# Meeting an Exposed Strand: Edits to a Minibinder for a Thioesterase Domain

A strand that offers its edge to a partner poses a mixed problem. Its backbone wants hydrogen bonds, its side chains present greasy and aromatic surface, and the nearby loops and helix add polar and charged groups. A binder has to satisfy all of these at once.

The target is a thioesterase domain-containing protein from the fungal group leotiomyceta, and the binder is an 85-residue minibinder. Every structure and every binding outcome below is computed; none has been measured.

Target sequence: MSISELEHVRGVWGRTKNDSAIYRLLLSDVQIVSATRGQMQARLDLTPDHVNSRGTIHGAVSASIMDWAGGMAIATHGYEKTGASVDIHVSYLSTAHAGDTLNINAVADRVGKSMAFTTIKISRLVDGEPGPLVATGSHTKFLPVSKENREPKN

Starting binder sequence: SSALEDFQRLKRELVEEEGEPIDLEIVQRGDRIEIIFTFRNRREREIAFAILDDFLDLADEHGLESRLILQPNRIIFIVGDHHHH

Modelled complex:
Amino acid sequence: MSISELEHVRGVWGRTKNDSAIYRLLLSDVQIVSATRGQMQARLDLTPDHVNSRGTIHGAVSASIMDWAGGMAIATHGYEKTGASVDIHVSYLSTAHAGDTLNINAVADRVGKSMAFTTIKISRLVDGEPGPLVATGSHTKFLPVSKENREPKN
Amino acid sequence: SSALEDFQRLKRELVEEEGEPIDLEIVQRGDRIEIIFTFRNRREREIAFAILDDFLDLADEHGLESRLILQPNRIIFIVGDHHHH
Repeated sequence: MSISELEHVRGVWGRTKNDSAIYRLLLSDVQIVSATRGQMQARLDLTPDHVNSRGTIHGAVSASIMDWAGGMAIATHGYEKTGASVDIHVSYLSTAHAGDTLNINAVADRVGKSMAFTTIKISRLVDGEPGPLVATGSHTKFLPVSKENREPKN
Repeated sequence: SSALEDFQRLKRELVEEEGEPIDLEIVQRGDRIEIIFTFRNRREREIAFAILDDFLDLADEHGLESRLILQPNRIIFIVGDHHHH
């Protein structure tokens, strides 16, 4: 019985969400709502823990989403471990507040032999649909060497 | 006061009042400002993330577009200022 990209990506997230204090603190409530090969969508309800004293989303939350979502986009290609970051670029476009829901769309633009290139868009959800862009970014990762692809010898 | 002056003031407050060696450099490059946090270990990286939001808030107060580049040993916060000439 094969498993869907969504089931696989949710499994990867379930196994990795406790690997980082930032992921535990900021992203533990994220909901992965769809995944196909090369694309993942998720939702995050913003709480007071996600906003600064002015009531606006921490830039570090958006950056953490870019870090996380790049890995999830790579996972849609069947990876269980998604590699190490080379760089992450974030453009901050508008703000969001506690009580807003973010829509996170991550695309694996290219999954090469040793490197993967992803783009991520974070928008505020308005009446159940993606609204204004909060941030956009890219995440380049160095892919892990999979020992599962080597034929073992006795 | 200008955005650059406010960023430089914030840097002084963080470095002098906290007493932590934060390797933080502010460079003006034409119509934009780059704020570079360089770190050598996980603890310094966490400090950089903790103060990053203060710089982002200050950029927003000035109505400036901003971008962030995260690399293994540094964070480059880029703030543009030329919406109008």

In the starting model, binder strand 3 pairs with the target strand running from S85 to Y92. Binder S66, L68 and L70 make backbone hydrogen bonds with target Y92, V90 and I88. Binder helix 2 lies across the target's N52, R54, H58, G59 and A60, with D53, L56, D57 and E61 facing them. Each design below is compared with the parent sequence, meaning the best design so far.

## D57I and S66R

The first design changes D to I at position 57 and S to R at position 66. On helix 2, D57 hydrogen-bonds to target N52 and packs against target R54. On strand 3, S66 only pairs its backbone with target Y92.

Binder with D57I and S66R — predicted to be a stronger hit than the parent sequence, so both edits carry forward.

I57 still packs on R54 but gives up the bond to N52, which binder D53 now makes. R66 keeps the backbone pairing and adds side-chain packing on Y92. That extra reach may help, though the two edits are not separated.

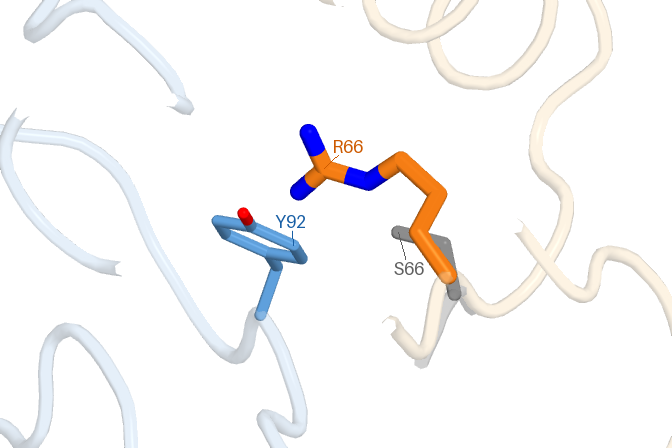
S66R beside target Y92, with the old side chain in gray, the new one in orange and the target in blue. Throughout, dashed lines are the polar contacts of just the one model drawn; the description keeps to bonds found in a majority of the models.

## E61N and L68A

Next come E to N at position 61, on helix 2, and L to A at position 68, on strand 3. E61 is only marginally in contact with target R54 by now. L68 pairs its backbone with target V90 and packs on V90 and Y92.

The predicted effect of E61N and L68A on binding is favorable, and both stay.

A68 keeps the pairing and loses the packing, while N61 remains at the margin of R54. The R66 side chain now hydrogen-bonds to the backbone of Y92. Less bulk at position 68 may give its neighbors room, but that is an inference.

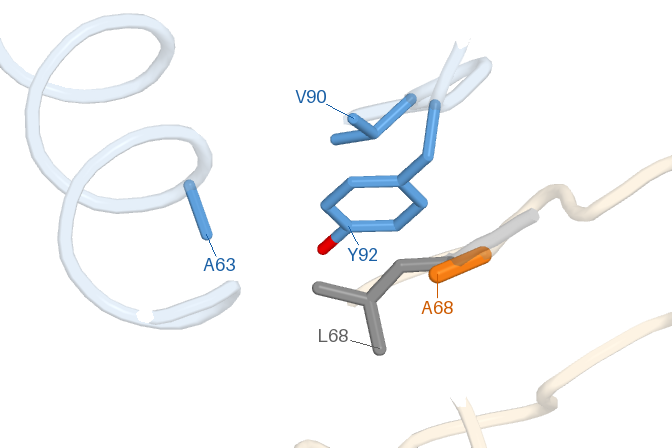
L68A on strand 3, near target A63, V90 and Y92.

## L56M and L70K

This design swaps L for M at position 56 and L for K at position 70. L56, on helix 2, packs on target Y92. L70, on strand 3, packs on target A63 and I88 and pairs its backbone with I88.

After L56M and L70K, the binder is predicted to show a large loss in affinity relative to the parent sequence, which stays unchanged.

The model does not settle on a reliable placement, so there are no new contacts to read. A plausible reason is that lysine brings a charge to a spot where leucine sat against nonpolar side chains.

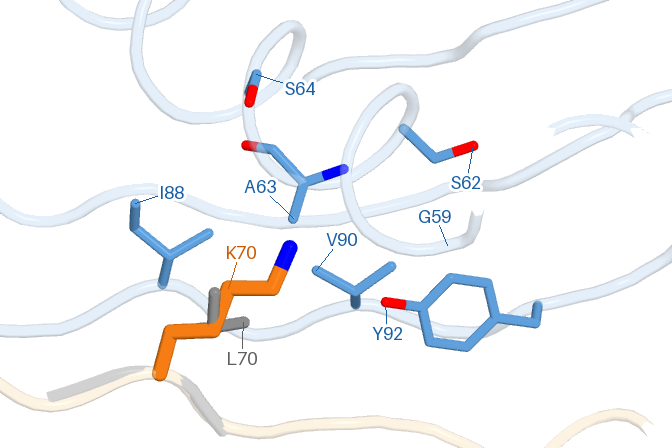
L70K laid onto the parent's pose, near target A63, I88 and V90.

## R45A and P72K

Here R becomes A at position 45, on helix 2, and P becomes K at position 72, in a loop. Both old residues sit at the fringe: R45 near target I22, P72 near target S85 and V86.

Binder with R45A and P72K — predicted to be a far weaker hit than the parent sequence, and neither edit is kept.

Again the predicted complex has no dependable arrangement. Such slight contacts do not explain so large a drop.

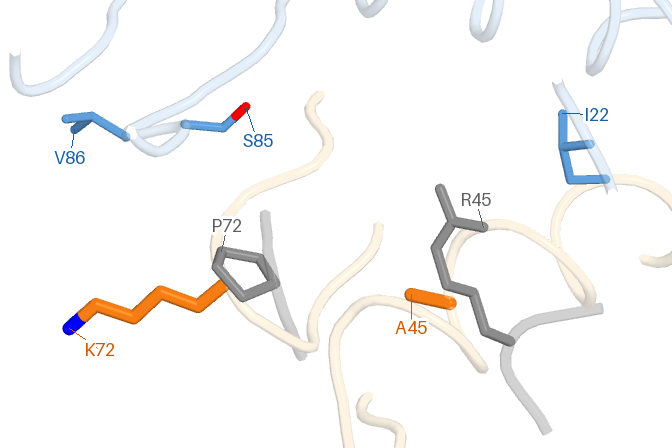
R45A and P72K, with target I22, S85 and V86.

## F39L and F49M

The edits are F to L at position 39, in a loop, and F to M at position 49, on helix 2. F39 has no lasting contact with the target. F49 packs on target A60 and A63.

The predicted effect of F39L and F49M on binding is favorable, and both carry forward.

M49 packs on A60 alone, and L70 no longer packs on target I88. The interface looks thinner, so its contacts do not account for the gain.

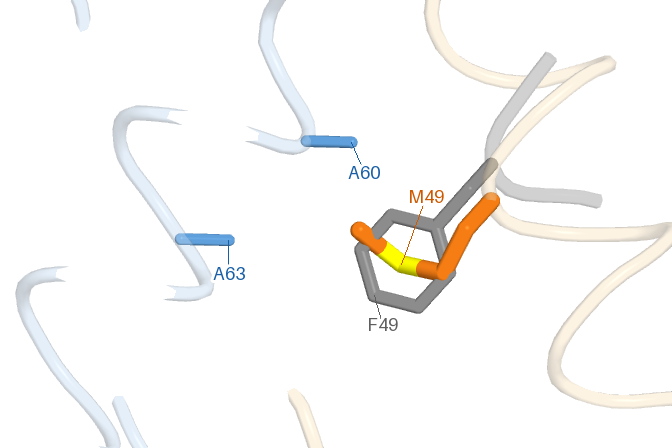
F49M on helix 2, facing target A60 and A63.

## I57T and A68E

Now I goes to T at position 57 and A to E at position 68. I57 packs on target R54, and A68 contributes its backbone pairing with target V90.

After I57T and A68E, the binder is predicted to show a large loss in affinity relative to the parent sequence, which remains the one to beat.

T57 still packs on R54. E68 keeps the pairing, packs on V90 and Y92, and hydrogen-bonds to Y92, while L70 regains its packing on I88. More contacts accompany a much poorer prediction. One possible cost is placing glutamate's charge beside nonpolar V90.

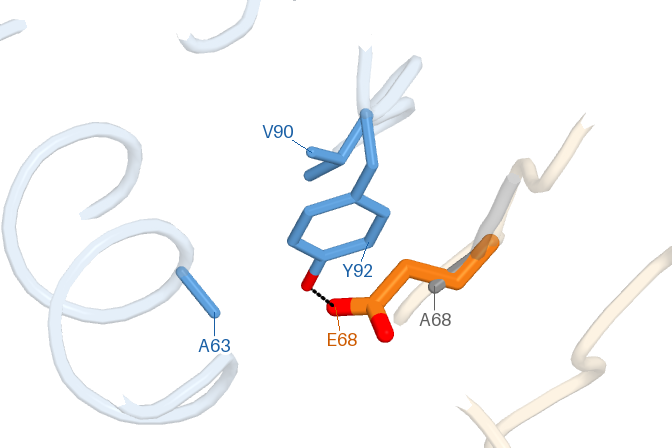
A68E on strand 3, near target A63, V90 and Y92.

## M49I and I69V

This design carries M to I at position 49 and I to V at position 69. M49 packs on target A60 from helix 2, and I69 packs on target H89 from strand 3.

Binder with M49I and I69V — predicted to be a weaker hit than the parent sequence, so both edits are dropped.

Each new residue holds the contact of the old one, and binder Q71 now packs on target D87. Nothing in the contacts explains the loss.

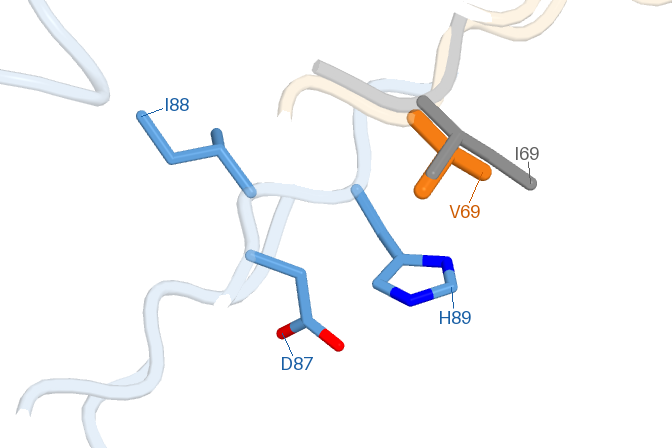
I69V on strand 3, near target D87, I88 and H89.

## R66Y and A68L

Both edits fall on strand 3: R to Y at position 66 and A to L at position 68. R66 pairs its backbone with target Y92 and packs on it. A68 pairs with target V90.

The predicted effect of R66Y and A68L on binding is unfavorable, and the parent sequence stands.

Y66 still packs on Y92 but loses the backbone pairing. L68 keeps its pairing and packs on Y92, L70 packs on I88, and binder R67 loses its packing on target S91. The lost pairing is a reasonable suspect, with the added bulk at position 68 another.

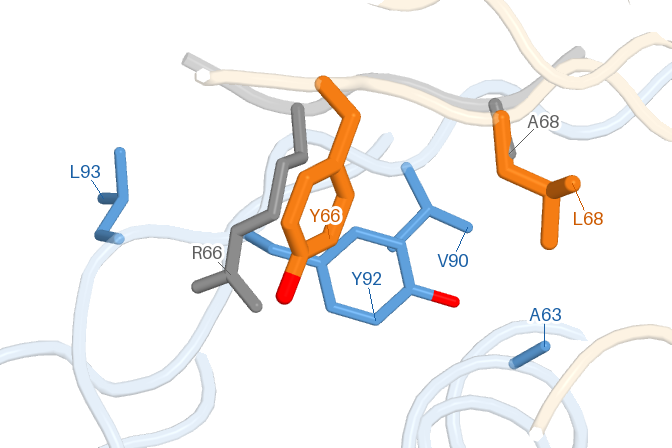
R66Y and A68L, with target A63, V90, Y92 and L93.

## L56M and R66E

L to M at position 56 returns, this time with R to E at position 66. L56 packs on target G59 and Y92, and R66 pairs with and packs on Y92.

After L56M and R66E, the binder is predicted to show a loss in affinity relative to the parent sequence, which is retained.

Both new residues keep the contacts of the old ones, and L70 adds packing on A63. What clearly changes is the charge at position 66, from positive to negative, and that may matter here.

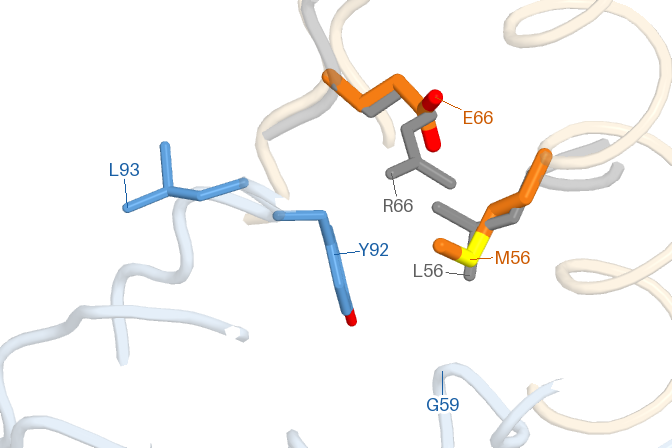
L56M and R66E, with target G59, Y92 and L93.

## D23A and L70N

The edits are D to A at position 23, in a loop with no lasting target contact, and L to N at position 70. L70 pairs its backbone with target I88.

Binder with D23A and L70N — predicted to be a far weaker hit than the parent sequence, and neither edit is adopted.

N70 keeps the backbone pairing, so the loss lies elsewhere. Asparagine's polar side chain may suit this nonpolar neighborhood poorly, though D23A could contribute.

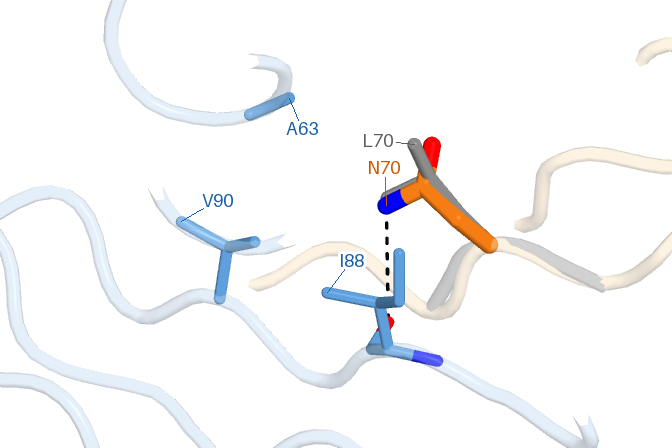
L70N on strand 3, near target A63, I88 and V90.

## I51L and V79A

I becomes L at position 51, on helix 2, and V becomes A at position 79, on strand 4. Neither old residue holds a contact with the target.

The predicted effect of I51L and V79A on binding is favorable, and both edits join the parent sequence.

L51 and A79 do not touch the target steadily either. Any benefit would have to be indirect, perhaps through the binder's own packing.

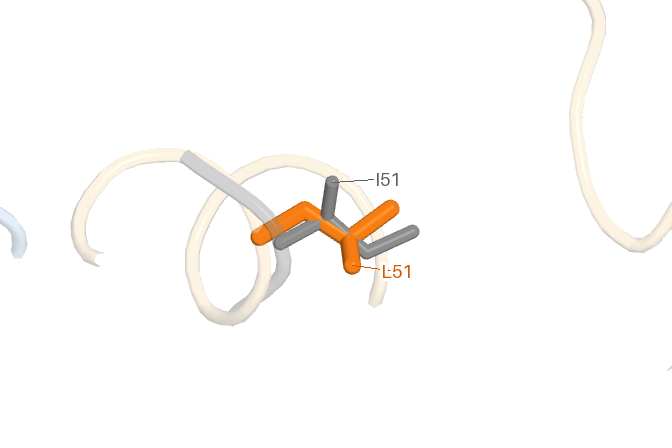
I51L on helix 2, with no target residue close enough to be drawn.

## I35V and D81G

This pair is I to V at position 35, on strand 2, and D to G at position 81, in a loop. Both old residues are away from the target.

After I35V and D81G, the binder is predicted to show a gain in affinity over the parent sequence, and both edits carry forward.

V35 and G81 make no lasting target contact. The interface offers no explanation.

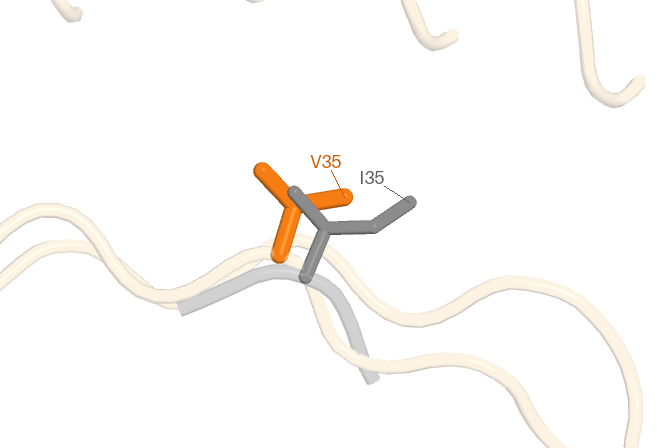
I35V on strand 2, with no target residue close enough to be drawn.

## L52M and I57V

On helix 2, L goes to M at position 52 and I to V at position 57. L52 lightly meets target A63 and Y92, while I57 packs on target R54.

Binder with L52M and I57V — predicted to be a comparable hit to the parent sequence, which is kept.

M52 lightly meets G59 and Y92, and V57 still packs on R54. Valine and isoleucine are both branched and nonpolar, which fits the small change.

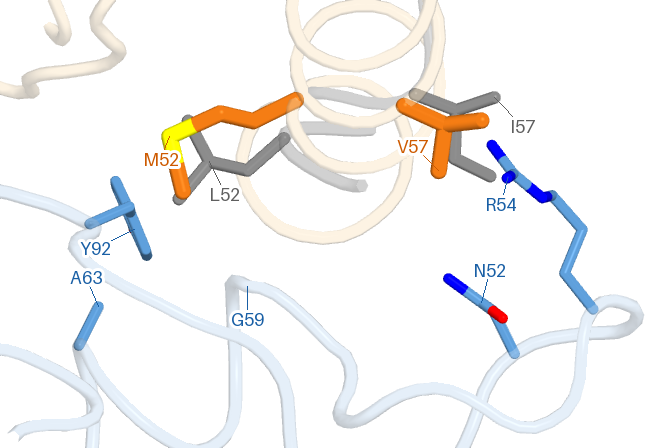
L52M and I57V, with target N52, R54, G59, A63 and Y92.

## L56Y and I57V

I to V at position 57 appears again, now beside L to Y at position 56. L56 packs on target Y92 and I57 on target R54.

The predicted effect of L56Y and I57V on binding is strongly unfavorable, and the parent sequence stays.

Y56 packs on G59 and Y92, but V57 has only slight contact with N52 and R54. D53 trades its contacts with N52 for a hydrogen bond to H58, and the R66 side chain loses its bond to the backbone of Y92. A68 and L70 gain packing on Y92 and A63. Tyrosine's bulk may disturb its neighbors; I57V did little harm in its earlier pairing.

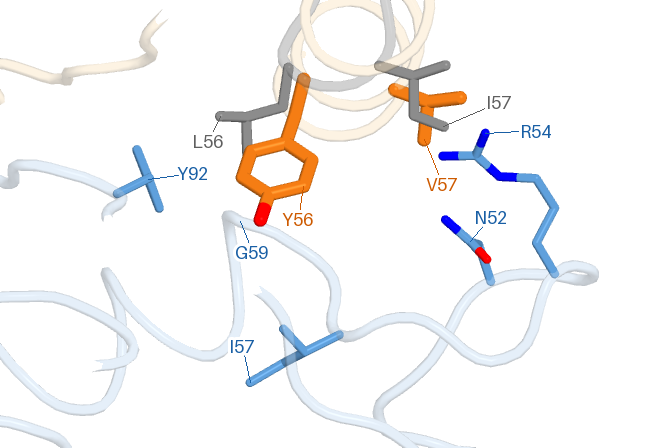
L56Y and I57V, with target N52, R54, I57, G59 and Y92.

## R66H and A68S

On strand 3, R goes to H at position 66 and A to S at position 68. R66 pairs its backbone with target Y92, packs on it, and hydrogen-bonds to its backbone through the side chain. A68 pairs with target V90.

After R66H and A68S, the binder is predicted to show a large loss in affinity relative to the parent sequence, so neither edit is kept.

H66 retains the pairing and packing but not the side-chain bond. S68 keeps its pairing and adds packing and a hydrogen bond to Y92. D53 bonds to H58, and L70 packs on A63. Histidine's shorter side chain may be part of the trouble.

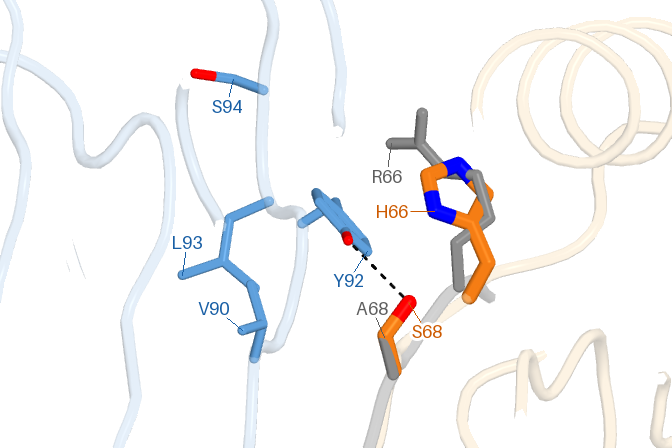
R66H and A68S, with target V90, Y92, L93 and S94.

## E46K and R66M

E to K at position 46, on helix 2, joins R to M at position 66. E46 sits at the edge of target A21 and I22. R66 has the same three links to Y92 as before.

Binder with E46K and R66M — predicted to be a weaker hit than the parent sequence, which is unchanged.

K46 loses its slight contact, and M66 keeps only the backbone pairing. M49 no longer packs on A63, nor D53 on N52, though L52 now packs on G59 and Y92 and D53 bonds to H58. Methionine cannot replace arginine's charged, hydrogen-bonding end, a likely factor.

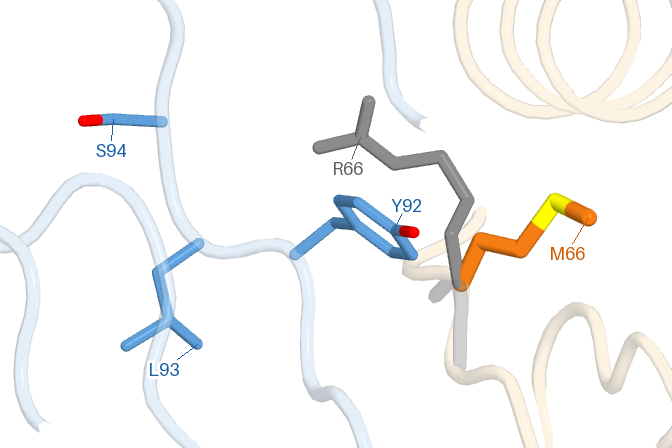
R66M on strand 3, near target Y92, L93 and S94.

## A50S and R66W

The edits are A to S at position 50, on helix 2, and R to W at position 66. A50 lies at the margin of target H58, and R66 again pairs with, packs on and bonds to Y92.

The predicted effect of A50S and R66W on binding is strongly unfavorable, and both are set aside.

The complex has no trustworthy modelled arrangement, so the cause cannot be read from contacts. Tryptophan's size and lack of charge are possible reasons.

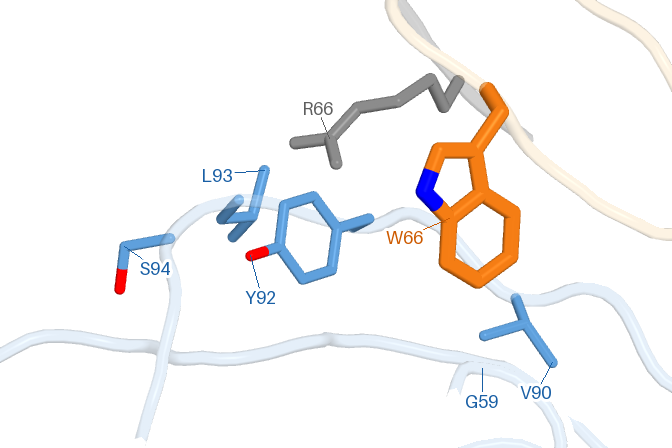
R66W on strand 3, near target G59, V90, Y92, L93 and S94.

## The best design

The best design overall is the one that adds I35V and D81G to the edits carried before them. It is predicted to bind far better than the starting sequence.

Final binder sequence: SSALEDFQRLKRELVEEEGEPIDLEIVQRGDRIEVIFTLRNRREREIAMALLDDFLILADNHGLERRAILQPNRIIFIAGGHHHH

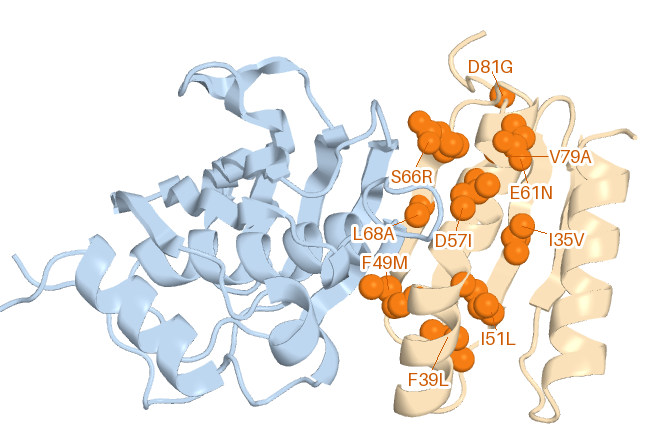
The whole final complex, with the target in pale blue, the binder in pale orange and the side chains that differ from the start as orange spheres.

## What this target wants from a binder

The predictions favor a strand that pairs its backbone with target I88, V90 and Y92, backed by a helix over N52, R54, H58 and G59.

At position 66, they favor arginine, which packs on Y92 and can bond to its backbone. Tyrosine, glutamate, histidine, methionine and tryptophan all fare worse there, each alongside another edit. At position 68, small, nonpolar alanine is favored; leucine, glutamate and serine appear only in weaker designs, even when they add contacts. Position 70 seems to need a nonpolar side chain, since lysine and asparagine both come with large losses.

On the helix, D53 supplies polar contacts to N52, H58 and the backbone of G59, though it was never varied. Leucine looks best at position 56, where methionine and tyrosine appear only in losing pairs. At position 57, isoleucine packs on R54 and valine may serve nearly as well, while threonine is doubtful.

Two cautions remain. Added contacts often accompany poorer predictions, so contact alone is a weak guide. And some gains come with edits far from the target, so the rest of the binder deserves attention too.